# Side-chain substitutions in a minibinder against an ERCC4 domain-containing protein

The target, an ERCC4 domain-containing protein from Eubacteriales: MKSYKFDIESIKKLTKQMVVLIDTREKRNEHILSYFDKQGITYRKEKLDFGDYTFLLPSAATGQGDIYFHDSIVIERKASLEELSGNLAQKRQQFEAEFLKARNAGAKIYLMVEDMGGYSSIISHKYNTQLTPVSFMSSLKTWESRFGCNVQFIDSQYSGYFIYSTFSYFCREVLK

The starting binder, 63 residues in three helices: MTREELKAAMFAKFQRQVAAVKARGPESPEGRSEVSRILLRYLRFLRAYERGDDARARALYRQ

Predicted starting complex, target first:
């Protein structure tokens, strides 16, 4: 069975049927899952080659098979500035390798950092690691330039909204 | 080719492309990505076809 009418409403209907894919190593994300549950957003765990979150359009919605977006758009979550600091310093090689995979795939990359202060927190050293504010900011700006990643500092209560809205509008644009 | 013939040809092309990926072996992350790109192109073709954008539809078919 197929549908040959593929208008704006069909794009919206298809987009709403997305399945958010959550990397199996993602931890302590209950606030995100709670948001998805409240909004009726379907999600499941799946090992991802890079990123913590991506999505697919399921075959039940497309009528033609699953459409995976793991090579197109990913969101990497850092639950704190301490976690990000560790990735930019002690675990730099592994963190760099992950972003290189995403860049090589041509994926749009978001670095979603759950810290309300953002630059204010970093510049004022309002984080509990020895990475200096200058080194922290230098590394972050290098990541932005080297990998083209979109860095977002948000209140963790909005992380689920950020993830779903980012994927929803990306999906609509791709289907146009 | 007529508009209807183009749609039928695109569907046949889409089916052949998916079959070719599957014929190369068991499902893999790389094969999954390739099928996803093929399916997305087909949906974008259907969108162009539905709105009468003949130039875009033919361009997507030629890819």
């Amino acid at each position: 069975m197929k549908s040959y009418k593929f208008d704006i409403e069909s794009i919206k209907k298809l987009t709403k049927q997305m399945v958010v894919l959550i990397d199996t190593r993602e931890k302590r994300n209950e606030h995100i899952l709670s948001y998805f549950d409240k909004q009726g957003i379907t999600y499941r765990k799946e090992k991802l080659d890079f990123g913590d979150y991506t999505f697919l359009l399921p075959s039940a919605a497309t009528g033609q098979g699953d459409i995976y977006f793991h090579d197109s758009i990913v969101i990497e979550r850092k639950a704190s500035l301490e976690e990000l600091s560790g990735n930019l310093a002690q675990k730099r090689q592994q963190f760099e390798a992950e972003f290189l995979k995403a860049r090589n795939a041509g994926a749009k990359i978001y670095l979603m950092v759950e810290d309300m202060g953002g630059y204010s927190s970093i510049i004022s050293h309002k984080y509990n690691t020895q990475l200096t504010p200058v080194s922290f900011m230098s590394s972050l700006k290098t990541w932005e330039s080297r990998f083209g990643c979109n860095v977002q500092f948000i209140d963790s209560q909005y992380s689920g909204y950020f993830i779903y809205s980012t994927f929803s509008y990306f999906c609509r644009e791709v289907l146009k | 080719m007529t508009r209807e013939e183009l749609k039928a040809a695109m569907f046949a092309k889409f089916q052949r492309q998916v079959a070719a990926v599957k014929a190369r072996g068991p499902e893999s992350p790389e094969g999954r990505s390739e099928v996803s790109r093929i399916l997305l192109r087909y949906l974008r073709f259907l969108r162009a076809y539905e709105r009468g954008d003949d130039a875009r539809a033919r361009a997507l078919y030629r890819q």

The site consisted largely of target loops, especially the stretch from Gln64 to Asp71, along with Glu46 on a strand and the C-terminal residues around Val174. The binder made most of its contacts through helix 2.

All structures and binding effects described here were computed, not measured. Each candidate carried one substitution and was compared with the reference, the best design up to that point. A substitution was carried forward only if its candidate became the new reference.

## Glutamine in place of Glu50

Glu50, on binder helix 2, had no steady contact with the target. With glutamine in its place, binding was predicted to stay flat. The glutamine found no lasting partner either, so the lost charge apparently mattered little.

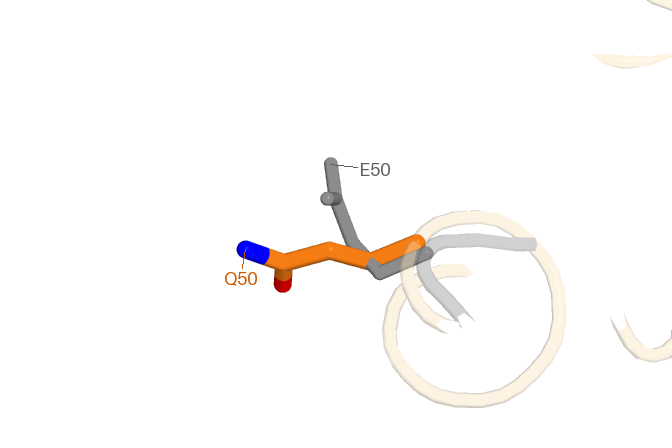
Binder Glu50 (gray) is overlaid on its glutamine replacement (orange), with no target residue (blue in other close-ups) near enough to draw. Only one of the repeated predictions is pictured each time, with dashes for its possible hydrogen bonds; the text goes by what most predictions agree on, which may be fewer bonds.

## Alanine in place of Arg47

Arg47, also on helix 2, only grazed the target's Asp7, Ile11 and Leu175. Relative to the reference, alanine made the modelled interaction neither stronger nor weaker. Its methyl group rested on target Ile11, while binder Leu40 and Leu43 picked up extra contacts without a net benefit.

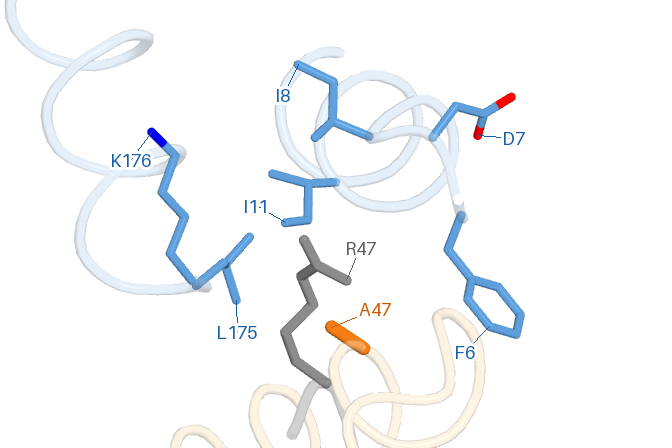
Alanine replaces binder Arg47 near target Asp7, Ile11 and Leu175.

## Phenylalanine in place of Arg32

Early in helix 2, Arg32 formed a salt bridge with target Glu46 and lay against target Tyr68. For phenylalanine here, predicted binding was far lower. The candidate could not be placed reliably on the target. A ring cannot pair with a carboxylate as arginine does, which may explain the loss.

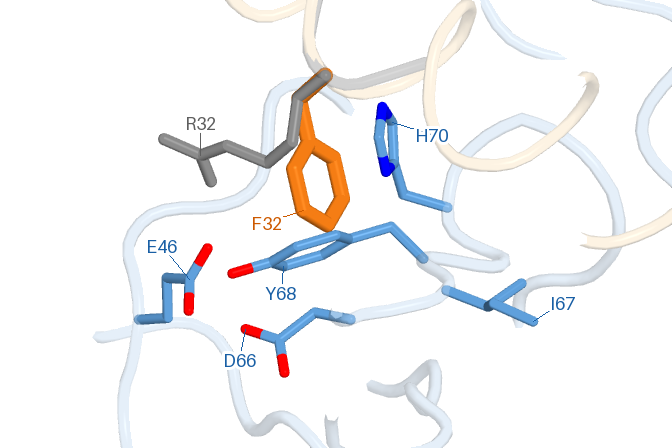
Phenylalanine in place of binder Arg32 is laid onto the reference pose near target Glu46 and Tyr68.

## Lysine in place of Arg37

Arg37 on helix 2 made a salt bridge with target Asp71. For the lysine variant, computed binding persisted essentially unchanged. Lysine kept the charge but held no steady contact, and binder Ser33 lost its hydrogen bond to target His70. This salt bridge seemed dispensable, though new packing by binder Leu43 and Arg44 may have compensated.

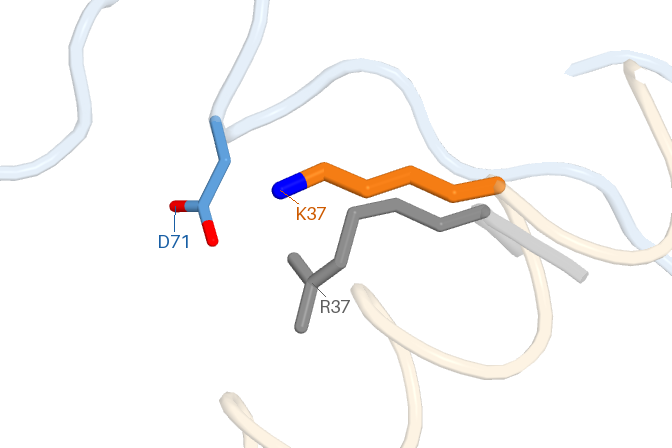
Lysine replaces binder Arg37 beside target Asp71.

## Leucine in place of Ser36

Ser36, midway along helix 2, sat against target Ile67 and Tyr68 and hydrogen-bonded to the latter's backbone. When leucine was substituted, predicted binding went down sharply. No dependable binding geometry emerged. Leucine has no hydroxyl for that bond and was probably too bulky so close to the loop.

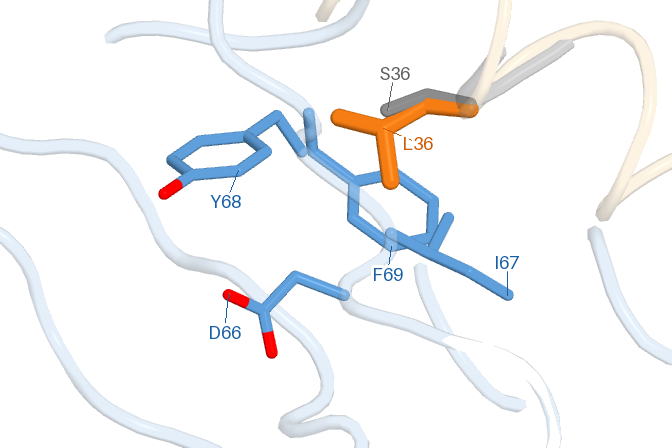
Leucine in place of binder Ser36 is laid onto the reference pose beside target Asp66 through Phe69.

## Leucine in place of Lys7

Lys7 on binder helix 1 had no lasting target contact. Compared with the reference, leucine made the predicted interaction weaker. It did not engage the target either, so the contacts leave this result unexplained.

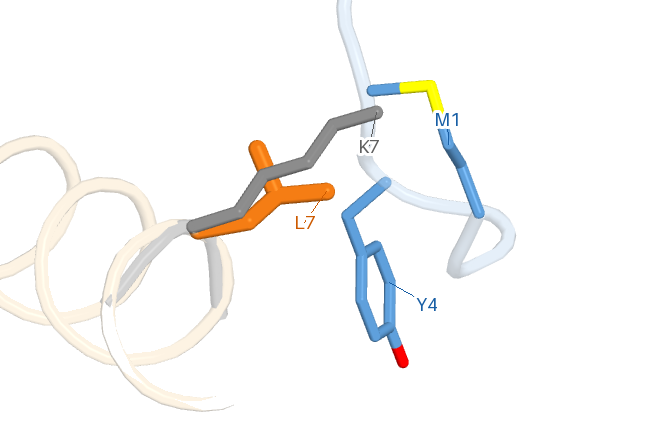
Leucine replaces binder Lys7, with target Met1 and Tyr4 shown.

## Phenylalanine in place of Pro29

Pro29, near the start of helix 2, brushed target His70. For phenylalanine at this position, predicted binding was far higher, and the candidate became the reference. The ring packed against target Asp49, Phe50, His70 and Asp71, and the residue's backbone hydrogen-bonded to His70. A broad aromatic side chain probably helped by spanning two target loops, burying surface that the compact proline could not reach.

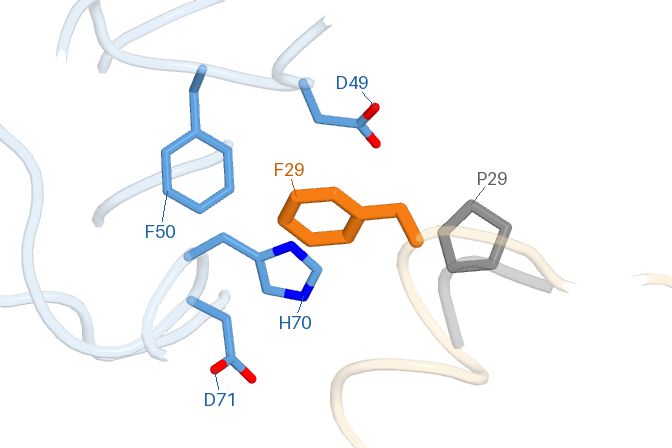
Phenylalanine replaces binder Pro29 among target Asp49, Phe50, His70 and Asp71.

## Isoleucine in place of Ser36

Binder Ser36 touched target Ile67 and bonded to the backbone of target Tyr68. For the isoleucine variant, modelled binding deteriorated severely, and no trustworthy arrangement of the complex was found. Like leucine, isoleucine adds bulk and removes the hydroxyl. Either change could have been responsible, and these candidates did not separate them.

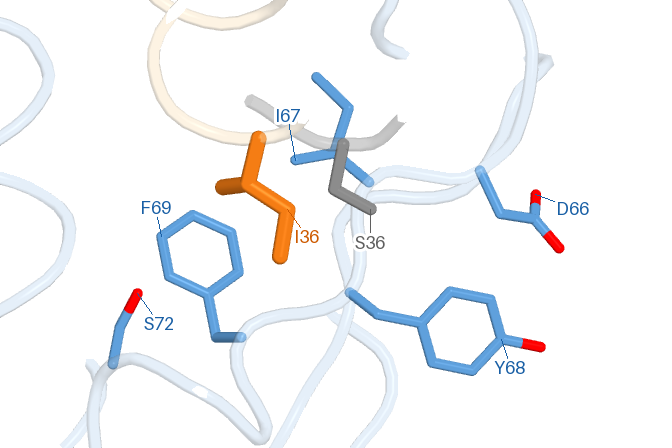
Isoleucine replaces binder Ser36 near target Ile67, Tyr68 and Phe69.

## Glutamine in place of Tyr42

Tyr42 on helix 2 leaned on target Gln64. With glutamine substituted, binding was expected to stay level. The new amide both touched Gln64 and hydrogen-bonded to it, while binder Phe14 lost its contact there. Aromatic packing seems to have been traded evenly for a polar bond.

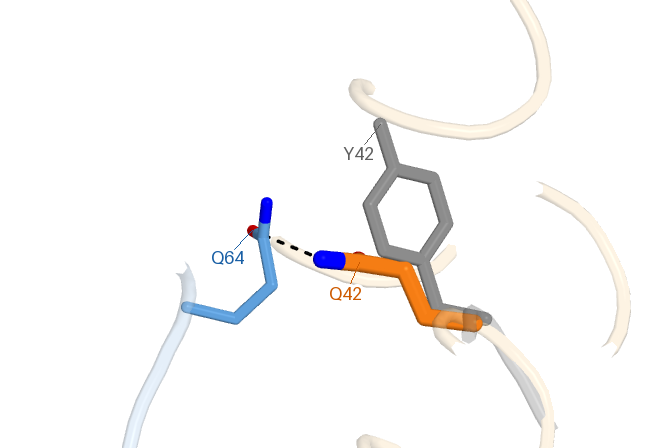
Glutamine replaces binder Tyr42 beside target Gln64.

## Asparagine in place of Phe29

Binder Phe29 covered target Asp49, Phe50, His70 and Asp71. Relative to the reference, asparagine made the computed interaction weaker. It hydrogen-bonded to Asp49 and kept the backbone bond to His70, but the ring's packing disappeared, as did binder Arg37's salt bridge. A small polar group apparently could not make up for the lost surface.

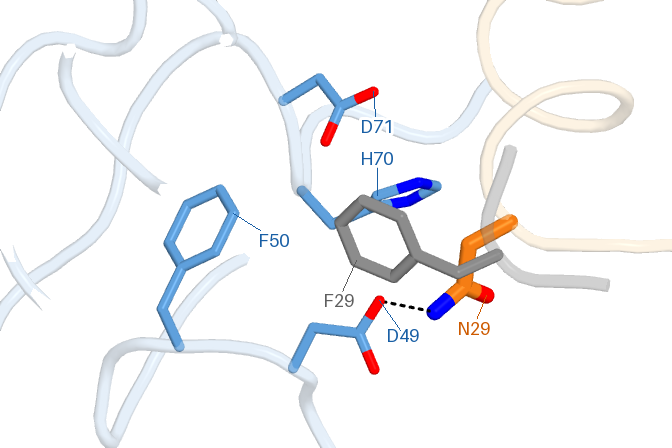
Asparagine replaces binder Phe29 near target Asp49, Phe50, His70 and Asp71.

## Isoleucine in place of Leu39

Leu39 on helix 2 nestled against target Gln64, Gly65 and Ile67. For isoleucine, predicted binding was steady. The isomer reached the same residues, suggesting that this patch tolerated either branching pattern. Elsewhere, binder Leu40 lost touch with target Ile67, and binder Arg47's salt bridge to target Asp7 became a simple contact.

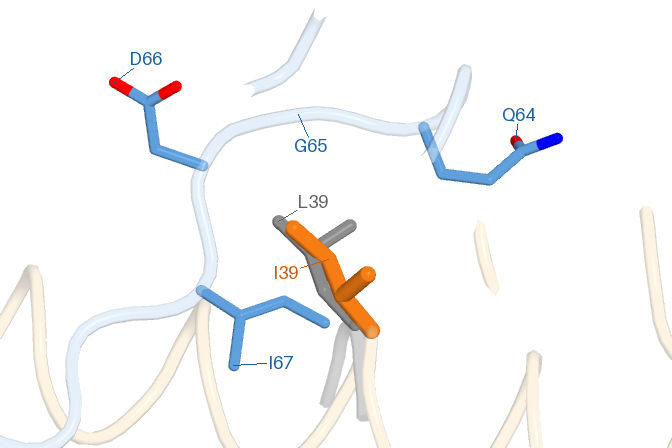
Isoleucine replaces binder Leu39 against target Gln64 through Ile67.

## Lysine in place of Arg44

Arg44, later in helix 2, donated a hydrogen bond to the backbone of target Val174. For the lysine variant, predicted binding improved, making it the new reference. Lysine kept that bond. Binder Ser33 gained packing against target Asp71, and binder Arg47 switched its hydrogen bond from the target's Leu175 backbone to Ser10. The slimmer side chain may have let the helix settle better, though its own contacts did not explain the gain.

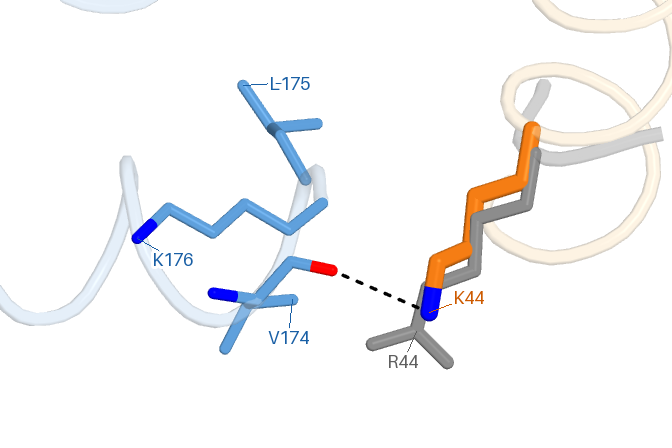
Lysine replaces binder Arg44 beside target Val174, Leu175 and Lys176.

## Leucine in place of Phe11

Phe11 on helix 1 made only glancing contact with target Gln64. When leucine took its place, computed binding stayed flat. Leucine had no steady target partner, and binder Leu43 slipped off target Ile67. The ring probably contributed little to the interface.

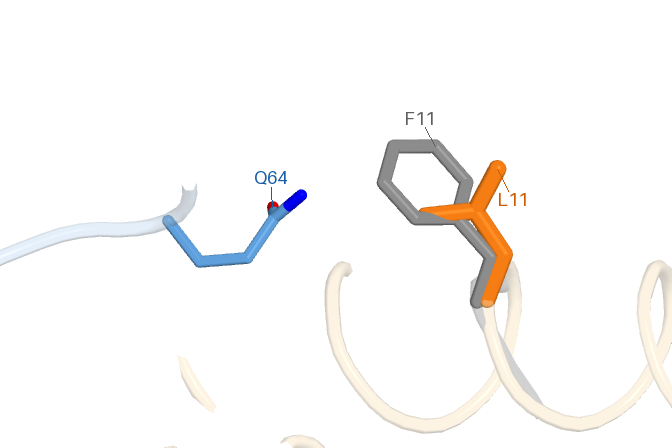
Leucine replaces binder Phe11 near target Gln64.

## Leucine in place of Arg47

In this reference, binder Arg47 formed a salt bridge with the target's Asp7, hydrogen-bonded to Ser10 and touched Ile11. Leucine left the predicted interaction neither stronger nor weaker. It settled against target Leu14, while binder Leu40 reached target Phe69 and binder Glu50 reached target Phe6. Together with the alanine result, this suggested that arginine's polar contacts here were replaceable.

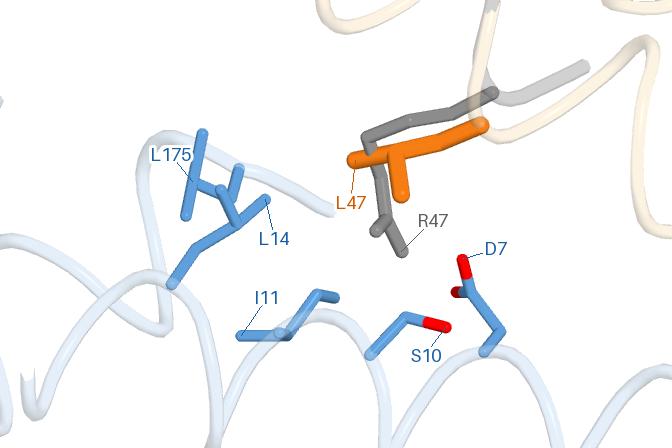
Leucine replaces binder Arg47 near target Asp7, Ser10, Ile11 and Leu14.

## Leucine in place of Phe29

The ring of binder Phe29 lay across target Asp49, Phe50, His70 and Asp71. For leucine, modelled binding was lower. It retained Asp49 and His70 but missed Phe50 and Asp71, and binder Phe14 and Ser33 also lost packing. Hydrophobic character alone seemed insufficient without the ring's breadth.

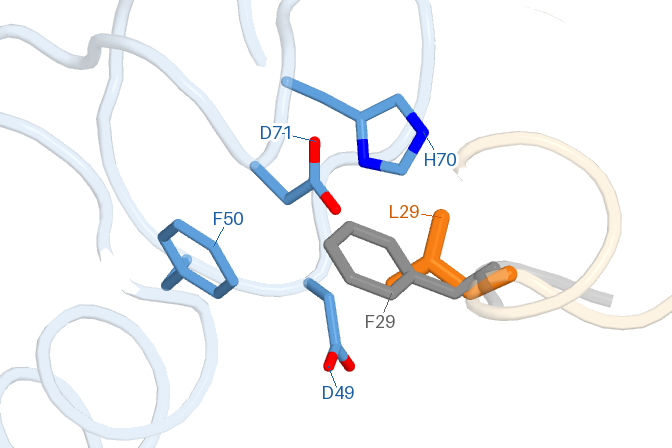
Leucine replaces binder Phe29 among target Asp49, Phe50, His70 and Asp71.

## Methionine in place of Phe29

This candidate exchanged the same ring, with its contacts on both target loops, for a flexible side chain. For the methionine variant, predicted binding deteriorated. Like leucine, methionine reached only target Asp49 and His70, supporting the idea that a wide, flat shape mattered more than length.

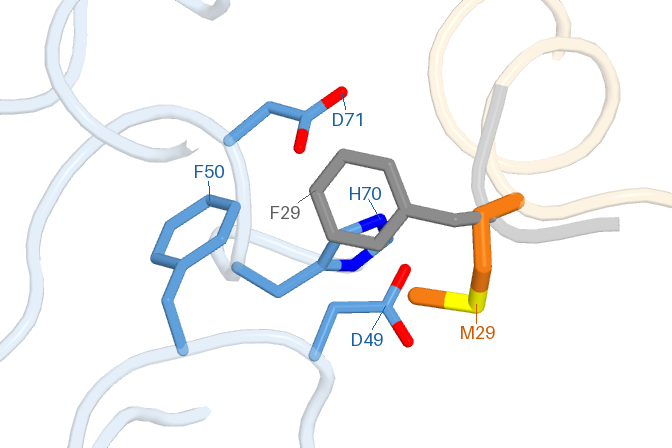
Methionine replaces binder Phe29 among target Asp49, Phe50, His70 and Asp71.

## Tyrosine in place of Asp53

Asp53, in the binder loop after helix 2, had no regular partner on the target. With tyrosine there, binding was predicted to stay flat. The ring did lie along target Lys2 through Lys5, and other contacts formed, but binder Arg47 lost its salt bridge to target Asp7. Chain ends are often mobile, so touching this one may have been worth little.

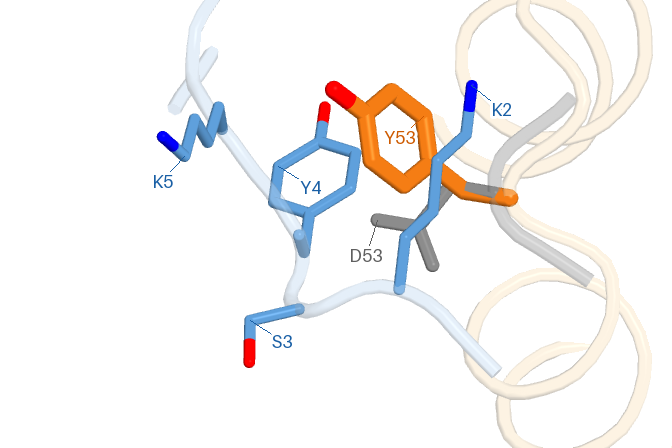
Tyrosine replaces binder Asp53 alongside target Lys2, Ser3, Tyr4 and Lys5.

## Leucine in place of Arg51

Arg51, at the end of helix 2, paired its charge with target Asp7. Against the reference, leucine made no clear difference to the computed interaction. It packed against target Lys2 and Asp7, apparently an adequate substitute for a salt bridge at the interface's edge.

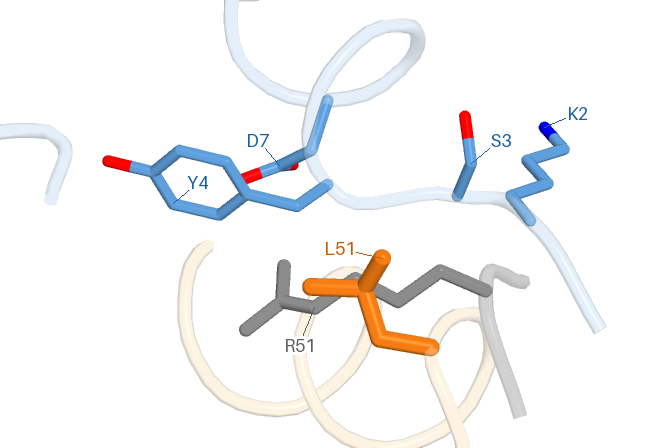
Leucine replaces binder Arg51 near target Lys2 and Asp7.

## Tyrosine in place of Leu40

Leu40, in the middle of helix 2, contacted target Ile67 and Val174. For tyrosine, predicted binding was far lower. The new residue touched Val174 and hydrogen-bonded to its backbone, but no longer met Ile67. Binder Lys44 lost its own bond to that backbone, and binder Arg47 lost its salt bridge. The larger, polar-tipped ring probably fitted this nonpolar spot poorly and disturbed its neighbours.

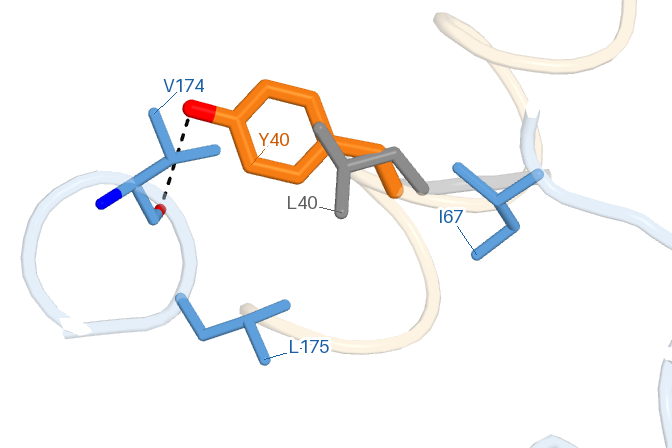
Tyrosine replaces binder Leu40 near target Ile67, Val174 and Leu175.

## The final design

The best design combined phenylalanine in place of Pro29 with lysine in place of Arg44. It was predicted to bind far better than the starting binder, with a confidently modelled interface.

Its sequence: MTREELKAAMFAKFQRQVAAVKARGPESFEGRSEVSRILLRYLKFLRAYERGDDARARALYRQ

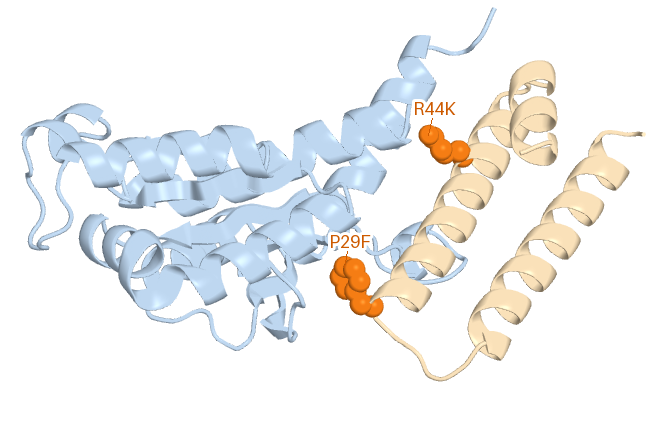
The final complex shows the target in pale blue and the binder in pale orange, with binder Phe29 and Lys44 as orange spheres.

## What this target wants from a binder

The predictions favored a helix laid along the target's Gln64 to Asp71 stretch, with binder positions 29, 32, 36 and 40 carrying the interface. Position 29 did best with a broad aromatic ring reaching target Asp49, Phe50, His70 and Asp71. Position 32 favored arginine, paired with target Glu46, and position 36 a small serine bonded to the target's Tyr68 backbone. At position 40, leucine suited the nonpolar surface of target Ile67 and Val174. Nearby, lysine was preferred over arginine at 44.

Binder positions 11, 37, 39, 42, 47, 50, 51 and 53 tolerated the substitutions tried, even when contacts came or went. The predictions argued against smaller, nonaromatic residues at 29 and, for unclear reasons, leucine at 7. Above all, they favored avoiding phenylalanine at 32, bulky hydrophobic side chains at 36 and tyrosine at 40.